# Side-chain changes in a minibinder against a 14-3-3 domain-containing protein

The target was a 14-3-3 domain-containing protein: MSVNASSETYLERVGIVDKSREAYQAAFDISTENMQPTHPIRLGLALNFSVFYYEILGSREQACELAKKAFDDAIAELDQLTEDSYKDSTLIMQLLRDNLTLWTSDNTEETEEGREN

The starting minibinder was: MMTREERLEVIKEQILLIVRNGDPSDNLSTKTMIAAFLLAAALEFSKEELKELFEDLIPEMDPEDAEYILKFYKEIVE

A model of the two together, with the target as the first chain:
């Protein structure tokens, strides 16, 4: 069943977007105040909040800023990784970096027109 | 680079991680974090995909966490 994009559906979506941004901001603030930069939950919030900025809000700049700060903060404290969380944390860090690479090189060699350059 | 299926799986695993690692004395922080992931999923995925996500999550949780997830689901779907 396909999704209909009526004007009423669009307005309901905009309301959910605002609620989502507020929820992400609150959750992200809690994680940065209470968790180490390498904590997999803090990293996961950063990843998903950055994707929300990029995919939903259309704000590449904020998405990159959020992802880069989370990645850099985690890199600075890698010695805090534990055996229990190391796999989860490093996977999310890889995803953050992959997104940053993609989002910051949108006008480079990865373009559809110039892959052979 | 993640497929939609991979993105949905990441959301599911993050919610489970929050539930497993939540501080019982700080239930508000746990609920706030779960709500963020669920609201994000509601924007990206169809109601049918959300239903599947909730069906996958419920068996993996304690009844108390499942109750919160179900209340949240009703707010999104209703």
């Amino acid at each position: 069943m396909s999704v209909n994009a009526s004007s009423e559906t669009y307005l309901e979506r905009v309301g959910i977007v605002d609620k989502s941004r507020e929820a992400y901001q609150a959750a992200f603030d809690i994680s940065t105040e209470n968790m180490q930069p390498t904590h997999p939950i803090r990293l996961g919030l950063a990843l998903n909040f950055s994707v929300f900025y990029y995919e939903i809000l259309g704000s590449r700049e904020q998405a990159c800023e959020l992802a880069k700060k989370a990645f850099d903060d985690a890199i600075a404290e890698l010695d805090q990784l534990t055996e229990d969380s190391y796999k989860d944390s490093t996977l999310i860090m890889q995803l953050l970096r992959d997104n940053l690479t993609l989002w910051t090189s949108d006008n480079t060699e990865e373009t559809e027109e110039g892959r052979e350059n | 680079m993640m497929t939609r299926e991979e993105r949905l799986e990441v959301i599911k695993e993050q919610i489970l991680l929050i539930v497993r690692n939540g501080d019982p004395s700080d239930n508000l922080s746990t609920k706030t974090m779960i709500a963020a992931f669920l609201l994000a999923a509601a924007l990206e995925f169809s109601k049918e995909e959300l239903k599947e996500l909730f069906e996958d999550l419920i068996p993996e949780m304690d009844p108390e966490d499942a109750e919160y997830i179900l209340k949240f689901y009703k707010e999104i779907v209703e």

All structures and binding outcomes here were predicted from modelled interfaces, not measured.

## 1. Q14H/N21E/M33P/E48D

Relative to the starting design, Q14H/N21E/M33P/E48D was predicted to disfavor complex formation and was dropped. Binder M33, in helix 2, had packed against target A27, I30, S31, M35 and L45. Binder Q14 had rested on target G44, while binder N21 and E48 made little or no contact. The variant could not be placed reliably. Proline may have distorted helix 2, although no mutation was isolated.

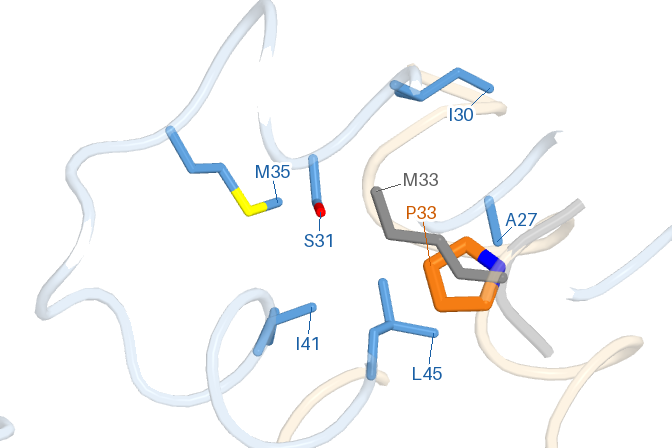
M33P laid onto the earlier pose near target A27, I30 and L45, with the old side chain gray, the new one orange and target residues blue. Only one of the repeated predictions is pictured each time, with dashes for its possible hydrogen bonds; only those that persist from model to model count as bonds in the text.

## 2. F37Y/L39Y

F37Y/L39Y probably improved binding, according to the prediction, and gave the best design so far. Binder Y37 kept the phenylalanine's packing on target L45 and N48, adding hydrogen bonds to N48 and the backbone of G44 and L45. Binder Y39 lay on target K19 and S20, as leucine had. The new hydrogen bonds offered a plausible explanation, but either mutation could have contributed.

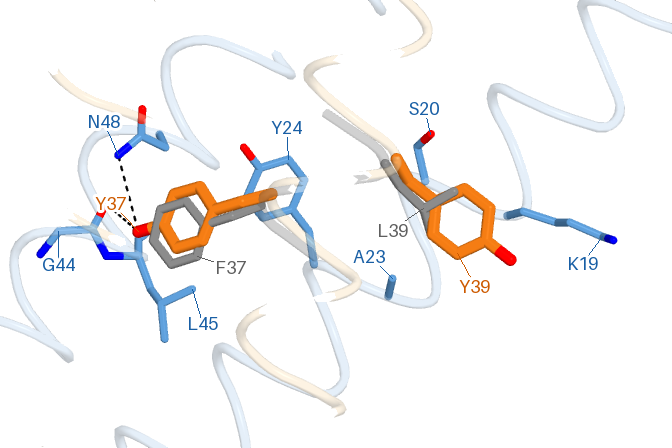
F37Y/L39Y with target K19, S20, G44, L45 and N48.

## 3. A36V

Judged against the best design so far, the A36V variant's predicted hold was much looser, so alanine stayed. Binder A36 had sat against target A23 and Y24, and with valine no convincing complex emerged. The helices probably approached too closely there to admit a branched side chain.

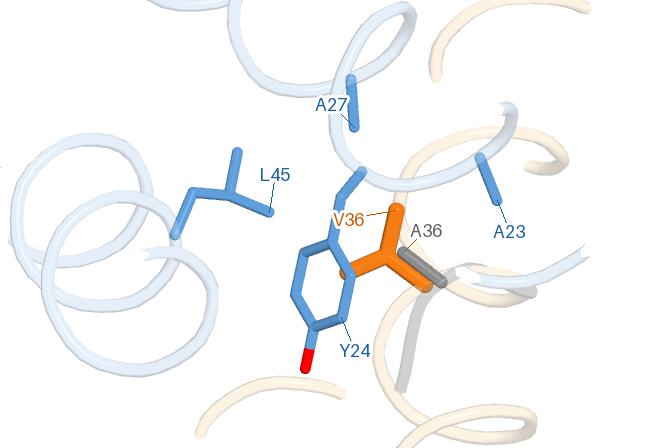
A36V with target A23, Y24, A27 and L45.

## 4. Q14L/M33L/A36L/E44K

Q14L/M33L/A36L/E44K seemed strongly unfavorable to modelled binding and was discarded. The original side chains had all touched the target, at G44, the patch around I30, A23 and Y24, and I56, respectively. The variant had no dependable pose. Crowding by binder L36 would fit the valine result, although the other mutations may also have hurt.

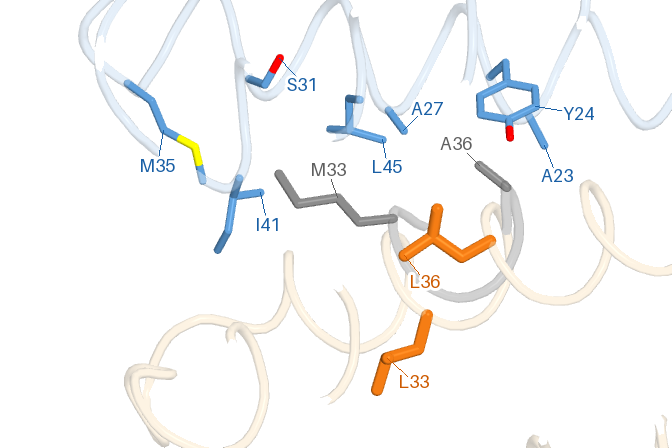
M33L/A36L laid onto the earlier pose near target A23, Y24, A27 and L45.

## 5. Q14L/Y39F

The predicted effect of Q14L/Y39F on affinity was severely detrimental, and neither mutation was kept. Binder Q14 had packed on target G44, and binder Y39 on target K19 and S20. Both replacements removed a polar group, but with the variant's placement uncertain, the contacts did not explain the loss.

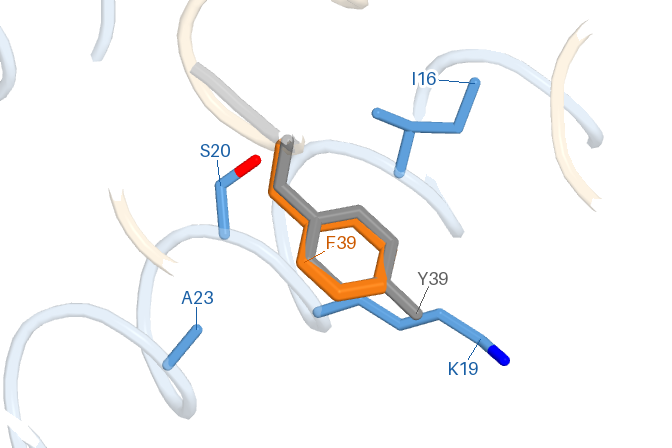
Y39F with target I16, K19, S20 and A23.

## 6. V10F/G22N

Relative to the best design so far, V10F/G22N was predicted to favor complex formation and was carried forward. In binder helix 1, V10 had only grazed target N48, whereas phenylalanine packed against target L47, N48 and I92. Binder loop position 22 made no lasting contact either way. The added hydrophobic burial probably outweighed a lost salt bridge between binder R7 and target E55.

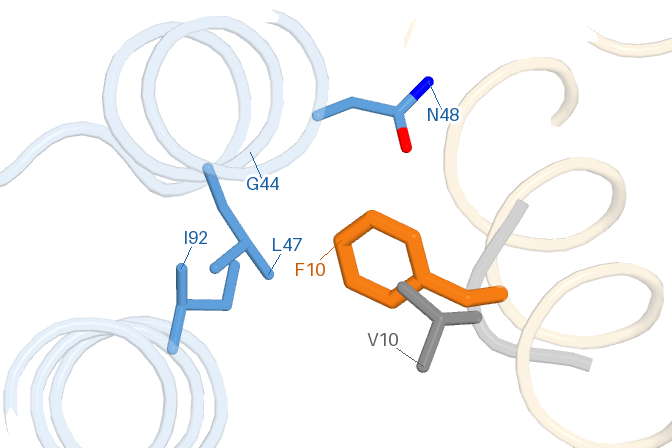
V10F with target G44, L47, N48 and I92.

## 7. L17P

L17P was expected to impair binding greatly and was rejected. Binder L17 had covered target P40 and I41, and the proline variant found no reliable orientation. Proline lacks both leucine's reach and a backbone amide hydrogen, so it probably cost packing and disturbed helix 1.

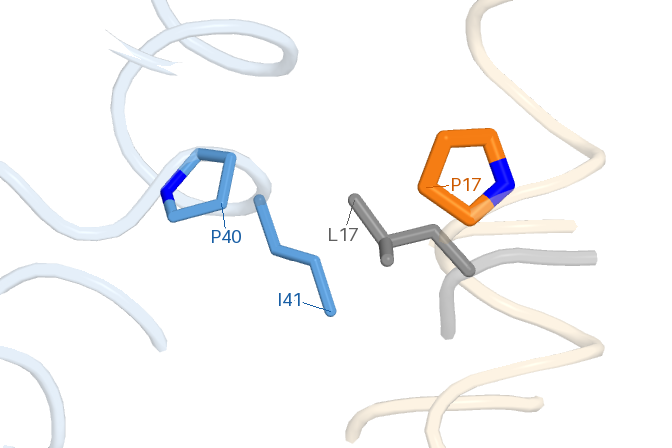
L17P with target P40 and I41.

## 8. S29D/E44F

The S29D/E44F variant's computed hold was neither appreciably firmer nor looser, and it was not adopted. Binder E44 had sat near the like charge of target E55; phenylalanine instead packed on target V51, E55 and I56, and binder R7 regained its salt bridge. Binder D29, however, lost the serine's contact with target I30. Gains and losses may have cancelled.

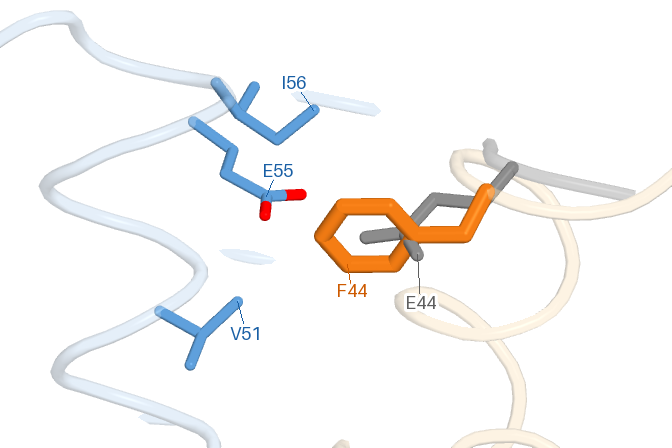
E44F with target V51, E55 and I56.

## 9. I18L/L43D

Placed in the best design so far, I18L/L43D seemed unfavorable to predicted binding and was dropped. Binder position 18 still packed on target I41. Binder L43 had contacted target I16, V17 and F52, with a backbone hydrogen bond to target R13; aspartate instead hydrogen-bonded to target S20. That was probably poor compensation for leaving a hydrophobic patch.

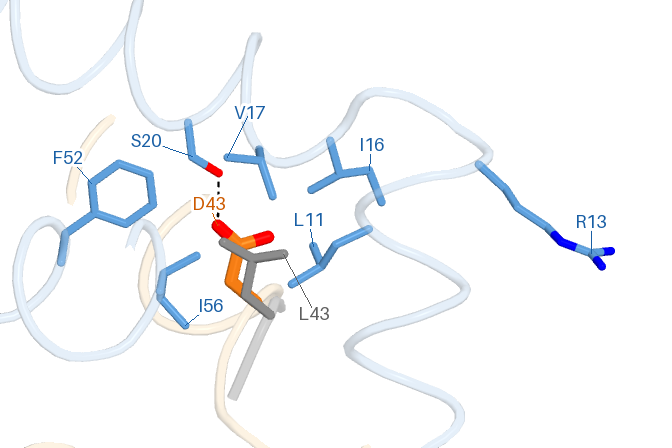
L43D with target R13, I16, V17, S20 and F52.

## 10. R7L/Y39E

The expected effect of R7L/Y39E on affinity was highly detrimental, and the pair was discarded. Binder R7 had only brushed target N48 and V51, while binder Y39 lay across target K19 and S20. No trustworthy pose remained, despite glutamate's potential to pair with lysine, and the loss could not be assigned to either mutation.

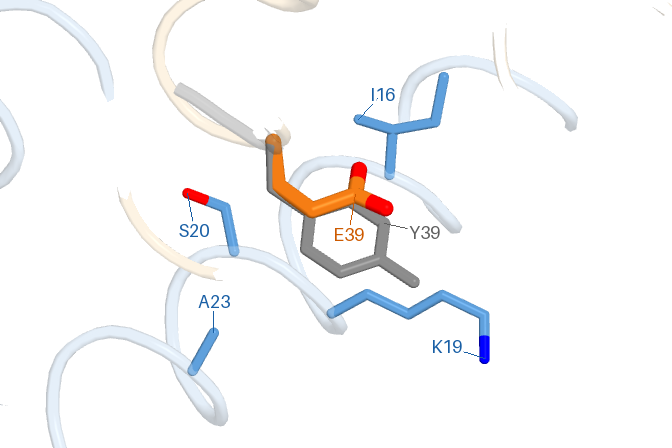
Y39E laid onto the earlier pose near target I16, K19, S20 and A23.

## 11. T32I/A40G

Compared with the best design so far, T32I/A40G was predicted to favor complex formation strongly, and both mutations were kept. Binder I32 met target A26, A27 and I30 as threonine had, with a side chain better matched to that nonpolar surface. Binder A40 had packed on target Y24, whereas glycine only skimmed Y24 and S20, possibly letting the helix settle. Binder M33 also gained contact with target S31, and binder E75 formed a salt bridge with target K19. Neither mutation was tested alone.

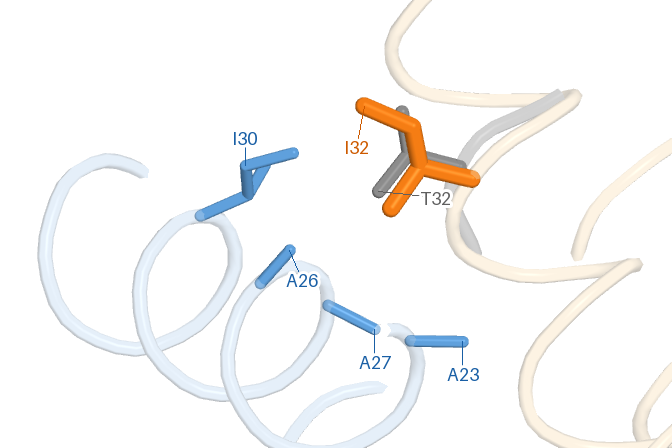
T32I with target A23, A26, A27 and I30.

## 12. F10A

F10A was computed to impair binding severely, so phenylalanine stayed. Binder A10 lost the ring's packing on target L47 and I92, and the hydrogen bond from binder R7 to target N48 disappeared too. This single mutation supported the inference that a large hydrophobic side chain anchored helix 1.

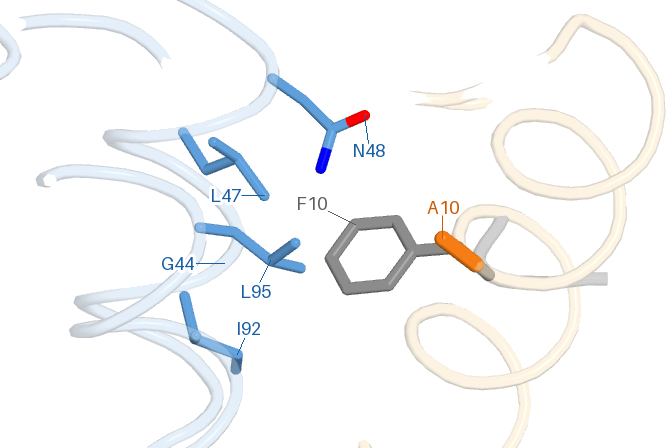
F10A with target L47, N48, I92 and L95.

## 13. N21E

The N21E variant's predicted hold was firmer, making it the best design so far. Binder N21 had lacked a stable partner, whereas glutamate hydrogen-bonded to target H39 and packed on I41, presumably through its longer reach. Any such benefit had apparently been masked by the accompanying mutations in variant 1.

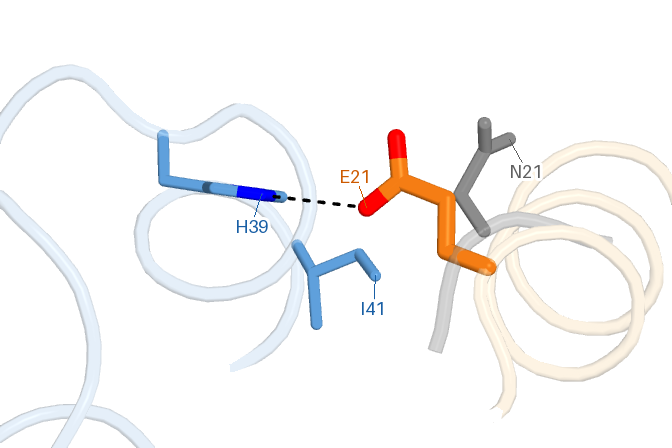
N21E with target H39 and I41.

## 14. M1S/N22Q/I69V/I76L

M1S/N22Q/I69V/I76L appeared favorable to modelled binding, and all four were carried forward. In binder helix 4, L76 packed on target I16, where isoleucine had made no persistent contact. Binder position 1 shifted its glancing contact from target D98 and L102 to R115 and N117, while binder positions 22 and 69 stayed unengaged. The leucine's packing was the most evident explanation, though it was not isolated.

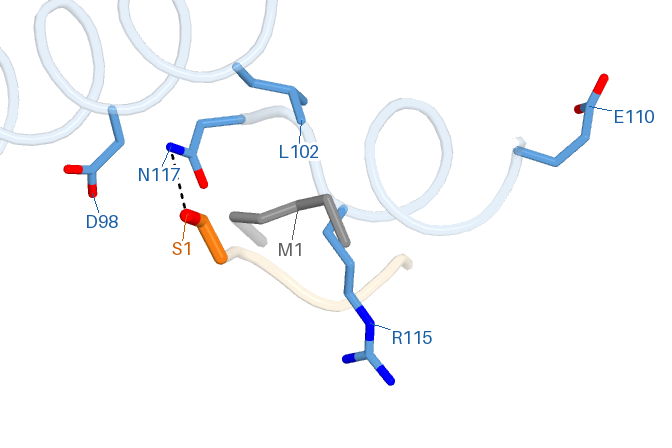
M1S with target D98, L102, R115 and N117.

## 15. R7Q/Y37H

Essentially no effect on affinity was predicted for R7Q/Y37H, and it was not retained. Binder Q7 lost the arginine's hydrogen bonds to target N48 and the N117 backbone. Binder H37 still packed on target L45 and N48, but hydrogen-bonded to N48 instead of the G44 and L45 backbone. Another polar ring thus seemed acceptable, perhaps helped by new contact between binder M33 and target M35.

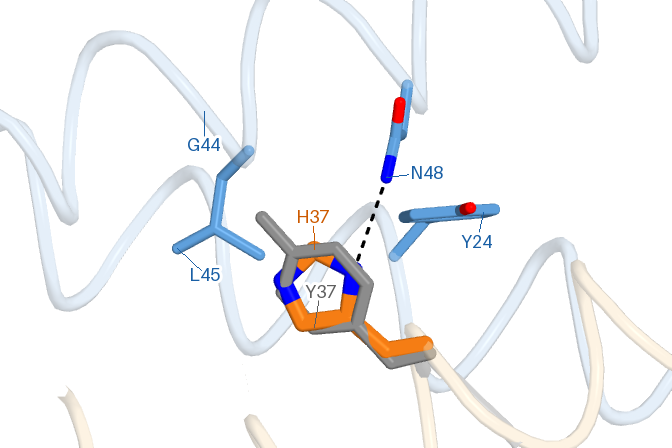
Y37H with target Y24, G44, L45 and N48.

## 16. Y39K

Relative to the best design so far, Y39K seemed to leave predicted complex formation about unchanged, and tyrosine stayed. Binder K39 kept contact with target S20 but not K19. Binder E75 lost its salt bridge, and binder L43 its packing on target R13 and F52. The contacts did not explain why these losses cost so little.

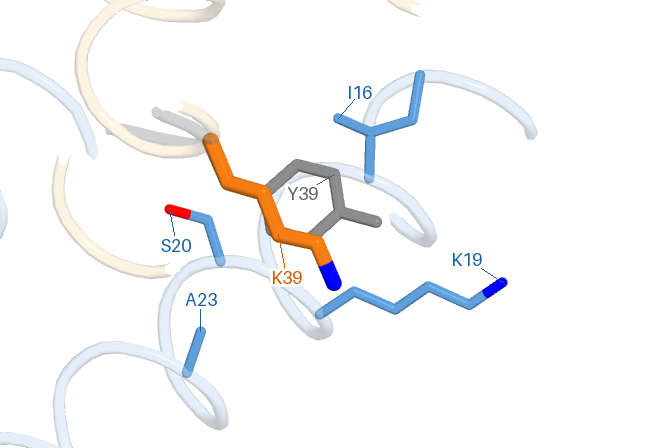
Y39K with target I16, K19, S20 and A23.

## The final design and what the predictions favored

Variant 14 was the best overall, with far better predicted binding than the start. It carried M1S/V10F/N21E/G22Q/T32I/F37Y/L39Y/A40G/I69V/I76L.

Its sequence was: SMTREERLEFIKEQILLIVREQDPSDNLSTKIMIAAYLYGAALEFSKEELKELFEDLIPEMDPEDAEYVLKFYKELVE

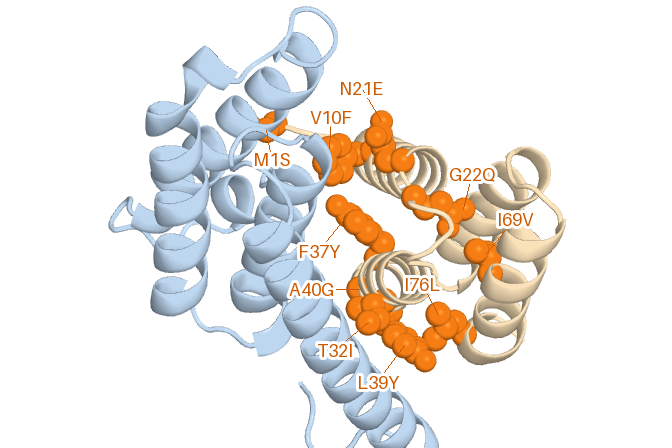
The final complex, with the target pale blue, the binder pale orange and side chains that differ from the start as orange spheres.

The predictions favored a largely hydrophobic face on binder helix 2, with small residues between larger ones. Binder I32 and M33 covered the surface around target A27 and I30, and binder L43 covered target I16, V17 and F52. Between them, binder position 36 preferred alanine, and glycine at 40 did well alongside I32. A hydrogen-bonding ring suited binder position 37, while 39 accepted tyrosine or lysine.

On binder helix 1, they favored a large hydrophobe at 10 against target L47 and I92, aliphatic residues at 17 and 18 around target I41, and glutamate at 21 beside them. From binder helix 4, E75 and L76 supplied an acid for target K19 and a nonpolar partner for target I16.

The clearest changes to avoid were added bulk at binder position 36, truncation at 10 and proline at 17. Proline at 33, aspartate at 43, phenylalanine or glutamate at 39, and replacements of binder Q14 also fared poorly in the predictions, but were tested only alongside other mutations.